# Swaps in a nanobody against a YCII-related domain-containing protein

The target, a YCII-related domain-containing protein: MYFLLFYDYIENVVDKRTPYREAHLALVNEYLEQGEIQLAGAFADPVDGAVLVFKTENKEHIEEFVRQDPYVQNGLVTKWRIREWRVVTGK

The starting nanobody, numbered sequentially along its chain: QVQLQESGGGLVQAGGSLRLSCAASGRTSSIYPMAWFRQTPGKEREFVAAISWSSGSTLYADSVKGRLTISRGNAKNTVSLQMNVLKPDDTAVYYCAAEALIDGRWKFYWGQGTQVTVSS

Computed backbone of the complex, before any changes:
């Protein structure tokens, strides 16, 4: 199954994320290498949110990612939500 | 594609001061924040301070607030770390870091480090 994880960021997150950036990207890369994250990116102009594309049979794996994320743990994410995504075209 | 070079480390007595500098070269127009981290042997690298070019805002670790100041340096693409009232616990290798947006991707760069030693 495919899911979208949405993050809403605090204002000026690019200025605030520096202490946690390396650990966050390492976590994302771990899930990418395992095949659960397919694509991840932040919105541009402004950088006020992100979307992470998950492929998993277990929604709880996404919730575990959120719990481990230093961005969530350190208050950079003001809100997050998960939506099932039924793919029409593409991979 | 961004290179960072630290300078200004050395030996200083407790209560003394040092000023570290970091110069960025290469594709510097894409740099957003610059930062300082430090590492003692056997420990993980820890955040010290960051400065944003777009907003001028600064961020400090709690352990250094009021003693260390990050600022824009006098030379183009330079940051500095003014270190006052130094303690033996501040002894570490200090690394400059920068985050850049290059070819649509965020990349994180490290300098080679400069040793700061605070004797009691």
């Amino acid at each position: 199954m495919y899911f979208l994880l949405f993050y809403d960021y605090i204002e000026n997150v690019v200025d605030k994320r520096t202490p946690y950036r390396e650990a966050h990207l390492a976590l994302v890369n771990e899930y990418l290498e395992q095949g659960e994250i397919q694509l991840a990116g932040a919105f541009a102009d402004p950088v006020d949110g992100a979307v992470l594309v998950f492929k998993t049979e277990n929604k709880e794996h996404i919730e575990e990612f959120v719990r481990q994320d230093p961005y969530v743990q350190n208050g950079l994410v003001t809100k997050w939500r998960i939506r099932e995504w039924r793919v029409v075209t593409g991979k | 594609q961004v290179q960072l070079q630290e300078s200004g480390g050395g030996l200083v007595q407790a209560g003394g001061s040092l000023r570290l500098s970091c110069a960025a070269s290469g594709r510097t127009s894409s740099i957003y924040p610059m930062a300082w981290f430090r590492q003692t042997p056997g420990k993980e690298r820890e955040f010290v301070a960051a400065i944003s070019w777009s907003s001028g805002s600064t961020l400090y670790a709690d352990s250094v607030k009021g003693r260390l100041t990050i600022s824009r340096g006098n030379a183009k693409n330079t940051v500095s770390l003014q270190m006052n009232v130094l303690k033996p616990d501040d002894t570490a290798v200090y690394y400059c870091a920068a985050e850049a947006l290059i070819d649509g991707r965020w990349k994180f760069y490290w300098g080679q480090g400069t040793q700061v030693t605070v004797s009691s």

Every structure and every effect on binding described here came from computation, not from experiment.

1. The first trial was S52H, in CDR2 of the binder, where the serine lay against the target's D15 and hydrogen-bonded to it. The swap left predicted binding about unchanged. The histidine only grazed the target's V14 and D15, so the serine's hydrogen bond seemed dispensable. The starting design stayed the running best.

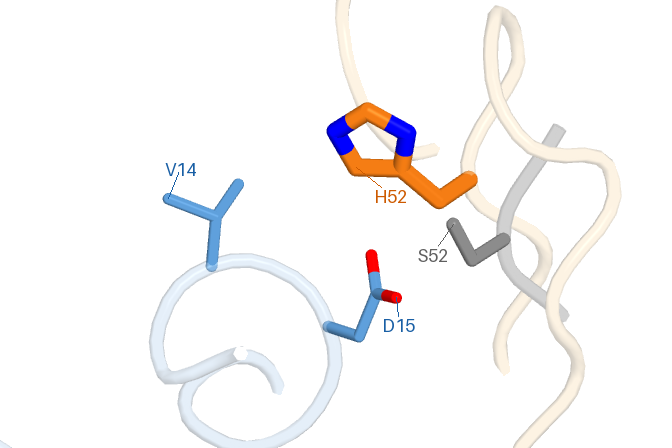
S52H beside the target's V14 and D15, with the old side chain gray, the new one orange and target residues blue. Only one of the repeated predictions is pictured each time, with dashes for its possible hydrogen bonds; the text goes by what most predictions agree on, which may be fewer bonds.

2. P33L replaced a CDR1 proline that just brushed the target's V14 and T18. The model expected binding to fall, and the proline was kept. The variant could not be placed reliably on the target, so there were no contacts to explain the loss. Leucine's shape may have suited the space poorly.

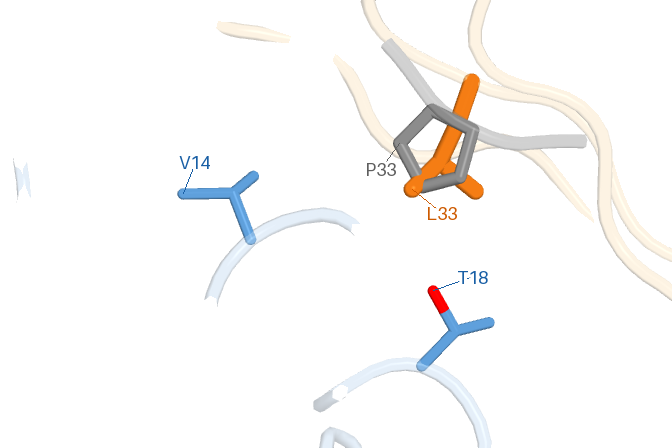
P33L with the target's V14 and T18.

3. E99W changed a CDR3 glutamate that formed salt bridges with the target's R17 and R21 and also leaned on R21. When it was introduced, the predicted complex was far weaker, and the swap was dropped. No dependable binding mode emerged. Tryptophan can stack against arginine, but it cannot balance the charge, and its bulk may have been a further problem.

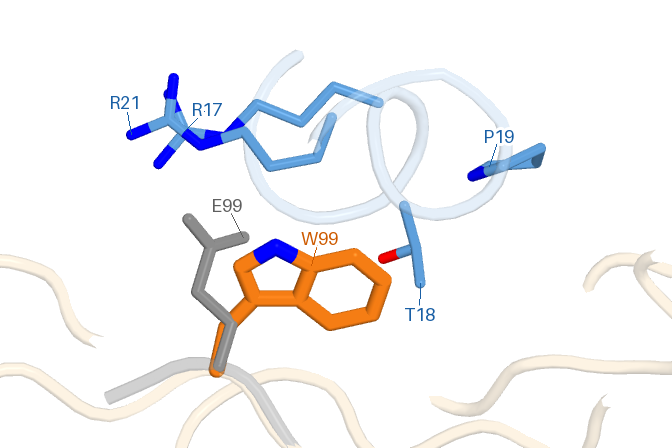
E99W, laid onto the earlier design's pose, with the target's R17, T18, P19 and R21.

4. S55H altered another CDR2 serine that hydrogen-bonded to the target's D15. It made the binder neither more nor less potent in the prediction, and the running best stood. The histidine kept only a glancing contact with D15. As at position 52, one serine hydrogen bond could apparently be spared, perhaps because the other serine remained.

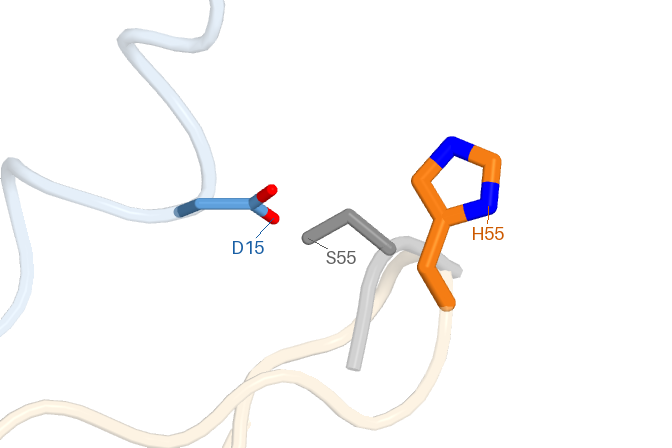
S55H with the target's D15.

5. E99S put a small polar residue in place of the glutamate that bridged the target's R17 and R21. With it, the model had the binder underperforming the running best by a wide margin, so E99 stayed. The variant found no convincing position on the target. Serine could hardly have crowded the site, which pointed to the missing charge as the cause.

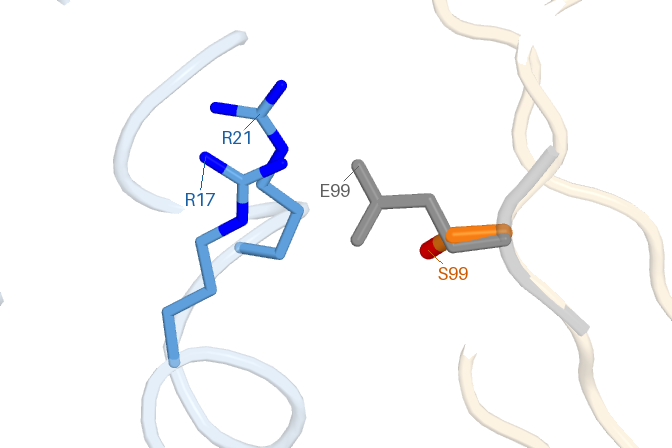
E99S, laid onto the earlier design's pose, with the target's R17 and R21.

6. L101Y and K107L together changed two CDR3 residues, neither of which touched the target consistently. The pair left predicted binding essentially where it was and was not carried forward. The new side chains also made no lasting contact, which probably explained the indifference, although the binder's F108 picked up a contact with the target's E22.

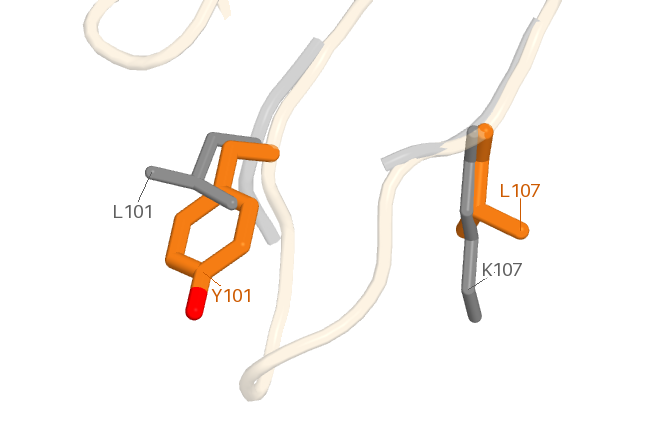
L101Y and K107L, with the old binder laid onto the new pose and no target residue near enough to draw.

7. E99F tried phenylalanine in place of the glutamate paired with the target's R17 and R21. The model expected binding to fall steeply, and the swap was discarded. Again the complex had no trustworthy arrangement. Two aromatics and a small polar residue had now fared alike, and what they shared was the lack of a negative charge.

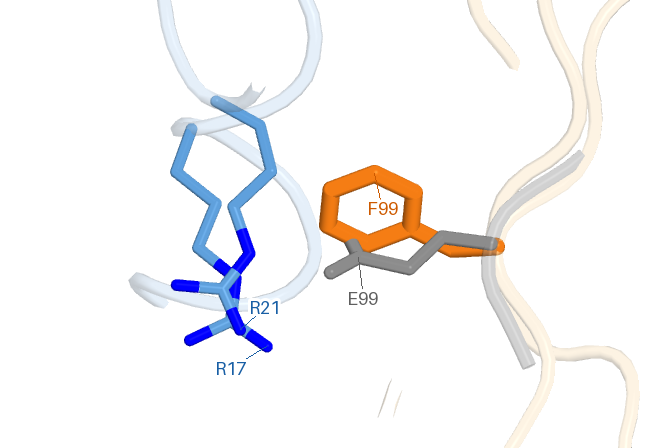
E99F, laid onto the earlier design's pose, with the target's R17 and R21.

8. F108L trimmed a CDR3 phenylalanine that rested on the target's T18 and R21. The modelled complex was tighter, and this variant became the running best. The leucine lay against the target's E22 instead. The binder's framework R45 gained a salt bridge to E22, while its W110 lost a hydrogen bond to that residue, and its W106 came into contact with the target's V14. Removing the ring probably let the target helix settle differently, trading a hydrogen bond for an ion pair.

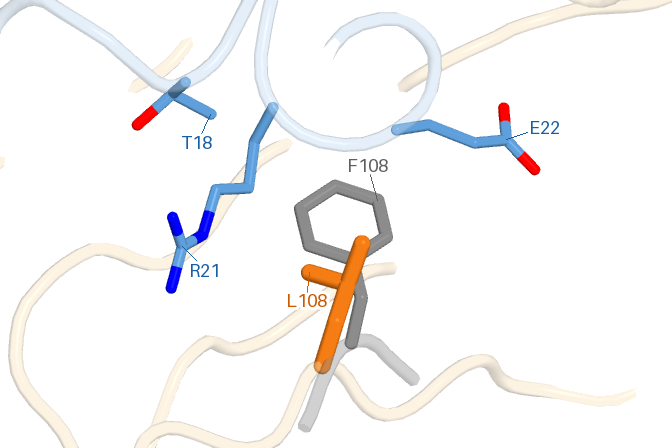
F108L with the target's T18, R21 and E22.

9. E99N and W106F were made together in CDR3 of the new running best, where the glutamate bridged the target's R17 and R21 and the tryptophan touched V14. They rendered the binder far less potent in the prediction, and neither was kept. No reliable pose remained to inspect. The two effects could not be separated, but neutral asparagine at 99 would have been enough to account for the loss, judging by the earlier swaps there.

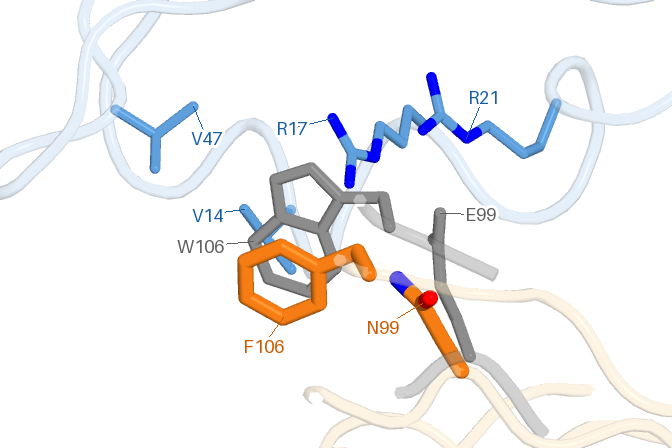
E99N and W106F, laid onto the earlier design's pose, with the target's V14, R17, R21 and V47.

10. L59K replaced a CDR2 leucine that sat against the target's P19. With the lysine in place, the binder appeared in the model to fall far short of the running best, and L59 was retained. The variant could not be docked with any certainty. A proline ring offers a nonpolar surface, which leucine probably covered well, whereas lysine would have brought a positive charge there, close to the target's own K16.

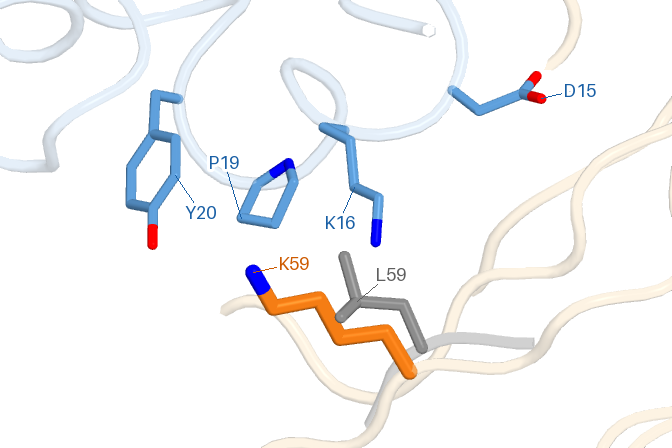
L59K, laid onto the earlier design's pose, with the target's D15, K16, P19 and Y20.

11. E99D shortened the side chain bridging the target's R17 and R21 by one methylene. It strengthened predicted binding and joined F108L in the running best. The aspartate preserved both salt bridges and the close contact with R21, and the binder's L108 now reached R21 too. Position 99 seemed to need a carboxylate, and the shorter one may have held the arginine closer while giving up less flexibility on binding.

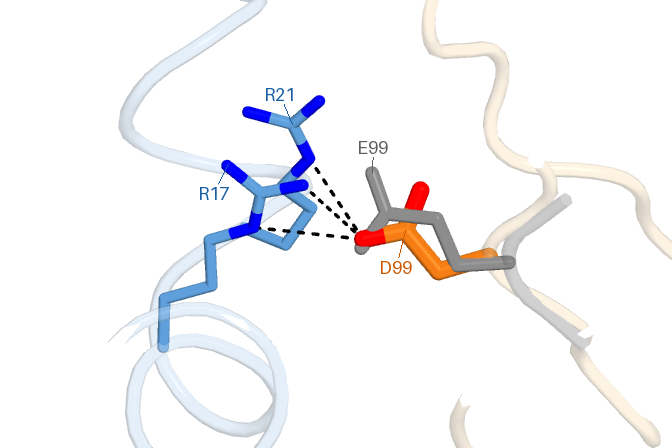
E99D with the target's R17 and R21.

12. L108I exchanged the leucine lying on the target's R21 and E22 for its isomer. The model expected binding to drop, so leucine stayed. Isoleucine still met R21, but touched the target's L25 in place of E22. Since leucine had outdone both phenylalanine and isoleucine, shape seemed to matter here beyond hydrophobicity, and branching next to the backbone may have steered the side chain away from E22.

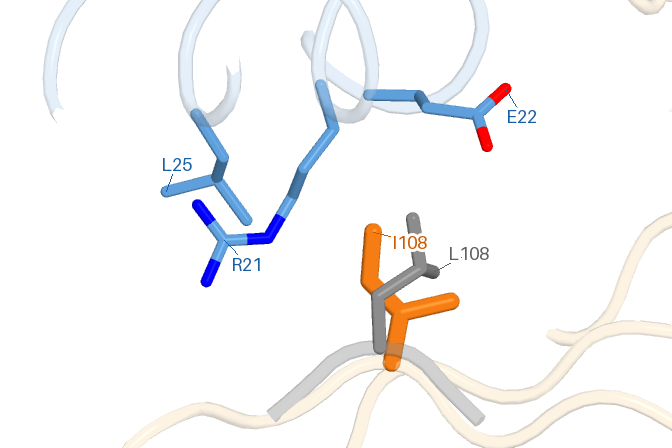
L108I with the target's R21, E22 and L25.

13. P33I and S52N came as a pair. The CDR1 proline had only skimmed the target's V14, D15 and T18, and the CDR2 serine hydrogen-bonded to D15. With both introduced, the predicted complex was tighter, and both entered the running best. I33 made firm contact with V14 and T18, while N52 kept the hydrogen bond and also nestled against D15. Elsewhere, the binder's F47 gained a contact with the target's T18, and its W106 one with R17. A fuller fit along the helix was the likely reason, though neither swap could be credited alone. If isoleucine helped where leucine had hurt, its different branching may have been why.

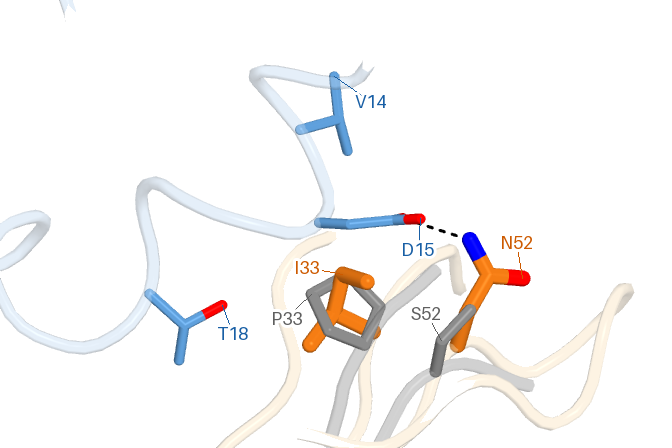
P33I and S52N with the target's V14, D15 and T18.

14. I33D put a carboxylate where the isoleucine met the target's V14 and T18. It made the binder much less potent in the prediction and was set aside. The model offered no credible pose. Aspartate would have faced methyl groups and sat near the target's acidic D15, so poor solvation and charge repulsion were both plausible causes.

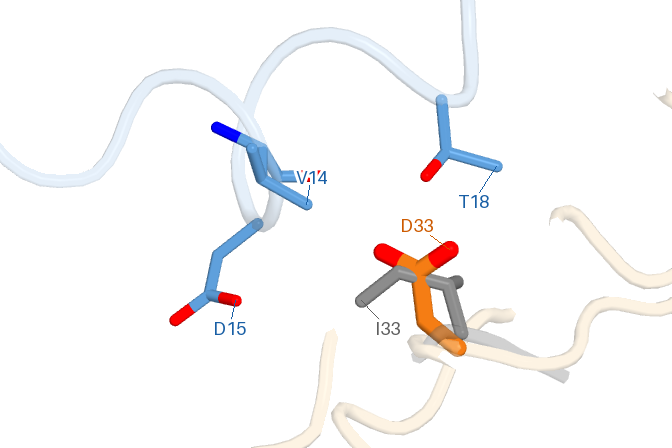
I33D, laid onto the earlier design's pose, with the target's V14, D15 and T18.

15. I33V and L108I changed two aliphatic residues, the first touching the target's V14 and T18 and the second its R21 and E22. With both in place, the binder was predicted to trail the running best by a long way, and neither was adopted. V33 held on to V14 but lost T18, and I108 kept R21 but lost E22. L108I had already been unfavorable alone in an earlier design. The shorter valine may have added to the cost, but this trial did not isolate its share.

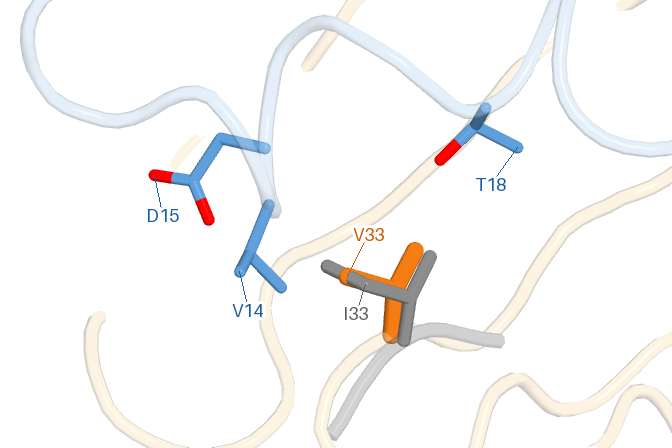
I33V with the target's V14, D15 and T18.

16. W106D replaced the CDR3 tryptophan that lay across the target's V14 and R17. The swap strengthened predicted binding and was taken into the running best. D106 formed salt bridges with R17 and R21, plus a backbone hydrogen bond with R21. The binder's Y32 gained a hydrogen bond to the target's R17, and its L59 a contact with K16. In exchange, D99 lost its bridge to R17 and L108 its contact with R21. Sharing the arginines between two carboxylates apparently outweighed those losses and the missing indole surface.

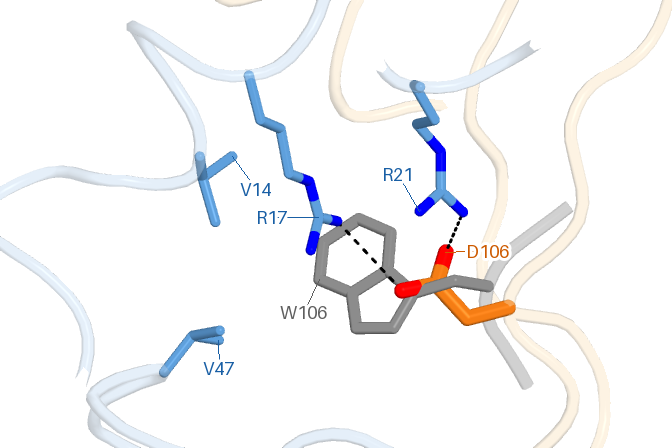
W106D with the target's V14, R17, R21 and V47.

The best design overall carried P33I, S52N, E99D, W106D and F108L. It had a confidently modelled interface and was predicted to bind far better than the start.

Its sequence: QVQLQESGGGLVQAGGSLRLSCAASGRTSSIYIMAWFRQTPGKEREFVAAINWSSGSTLYADSVKGRLTISRGNAKNTVSLQMNVLKPDDTAVYYCAADALIDGRDKLYWGQGTQVTVSS

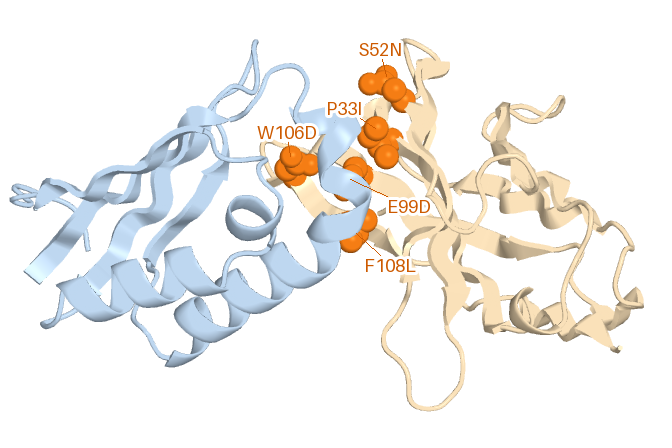
The whole final complex, with the target pale blue, the binder pale orange and the side chains that differ from the start as orange spheres.

On this target, the predictions favored a binder that covered the helical stretch from V14 to L25 and, above all, met R17 and R21 with negative charge. Aspartate did best at the binder's position 99, and a second aspartate at 106 improved on tryptophan. The target's E22 was served by a salt bridge from the binder's R45 and by contacts from L108 and W110.

Around the target's V14, T18 and P19, the predictions favored closely fitting, largely nonpolar side chains: the binder's Y32 and I33 on V14, F37, F47 and A50 on T18, and F47 and L59 on P19. The target's D15 took a hydrogen bond from N52, which arrived together with I33, but this spot seemed more forgiving, since histidine was tolerated at either 52 or 55. The swaps tried at 101 and 107 made little difference.

The predictions argued against a neutral residue at 99, aspartate at 33 and lysine at 59. They also argued against treating hydrophobic residues as interchangeable, since leucine was preferred to isoleucine and phenylalanine at 108, yet did worse than proline at 33.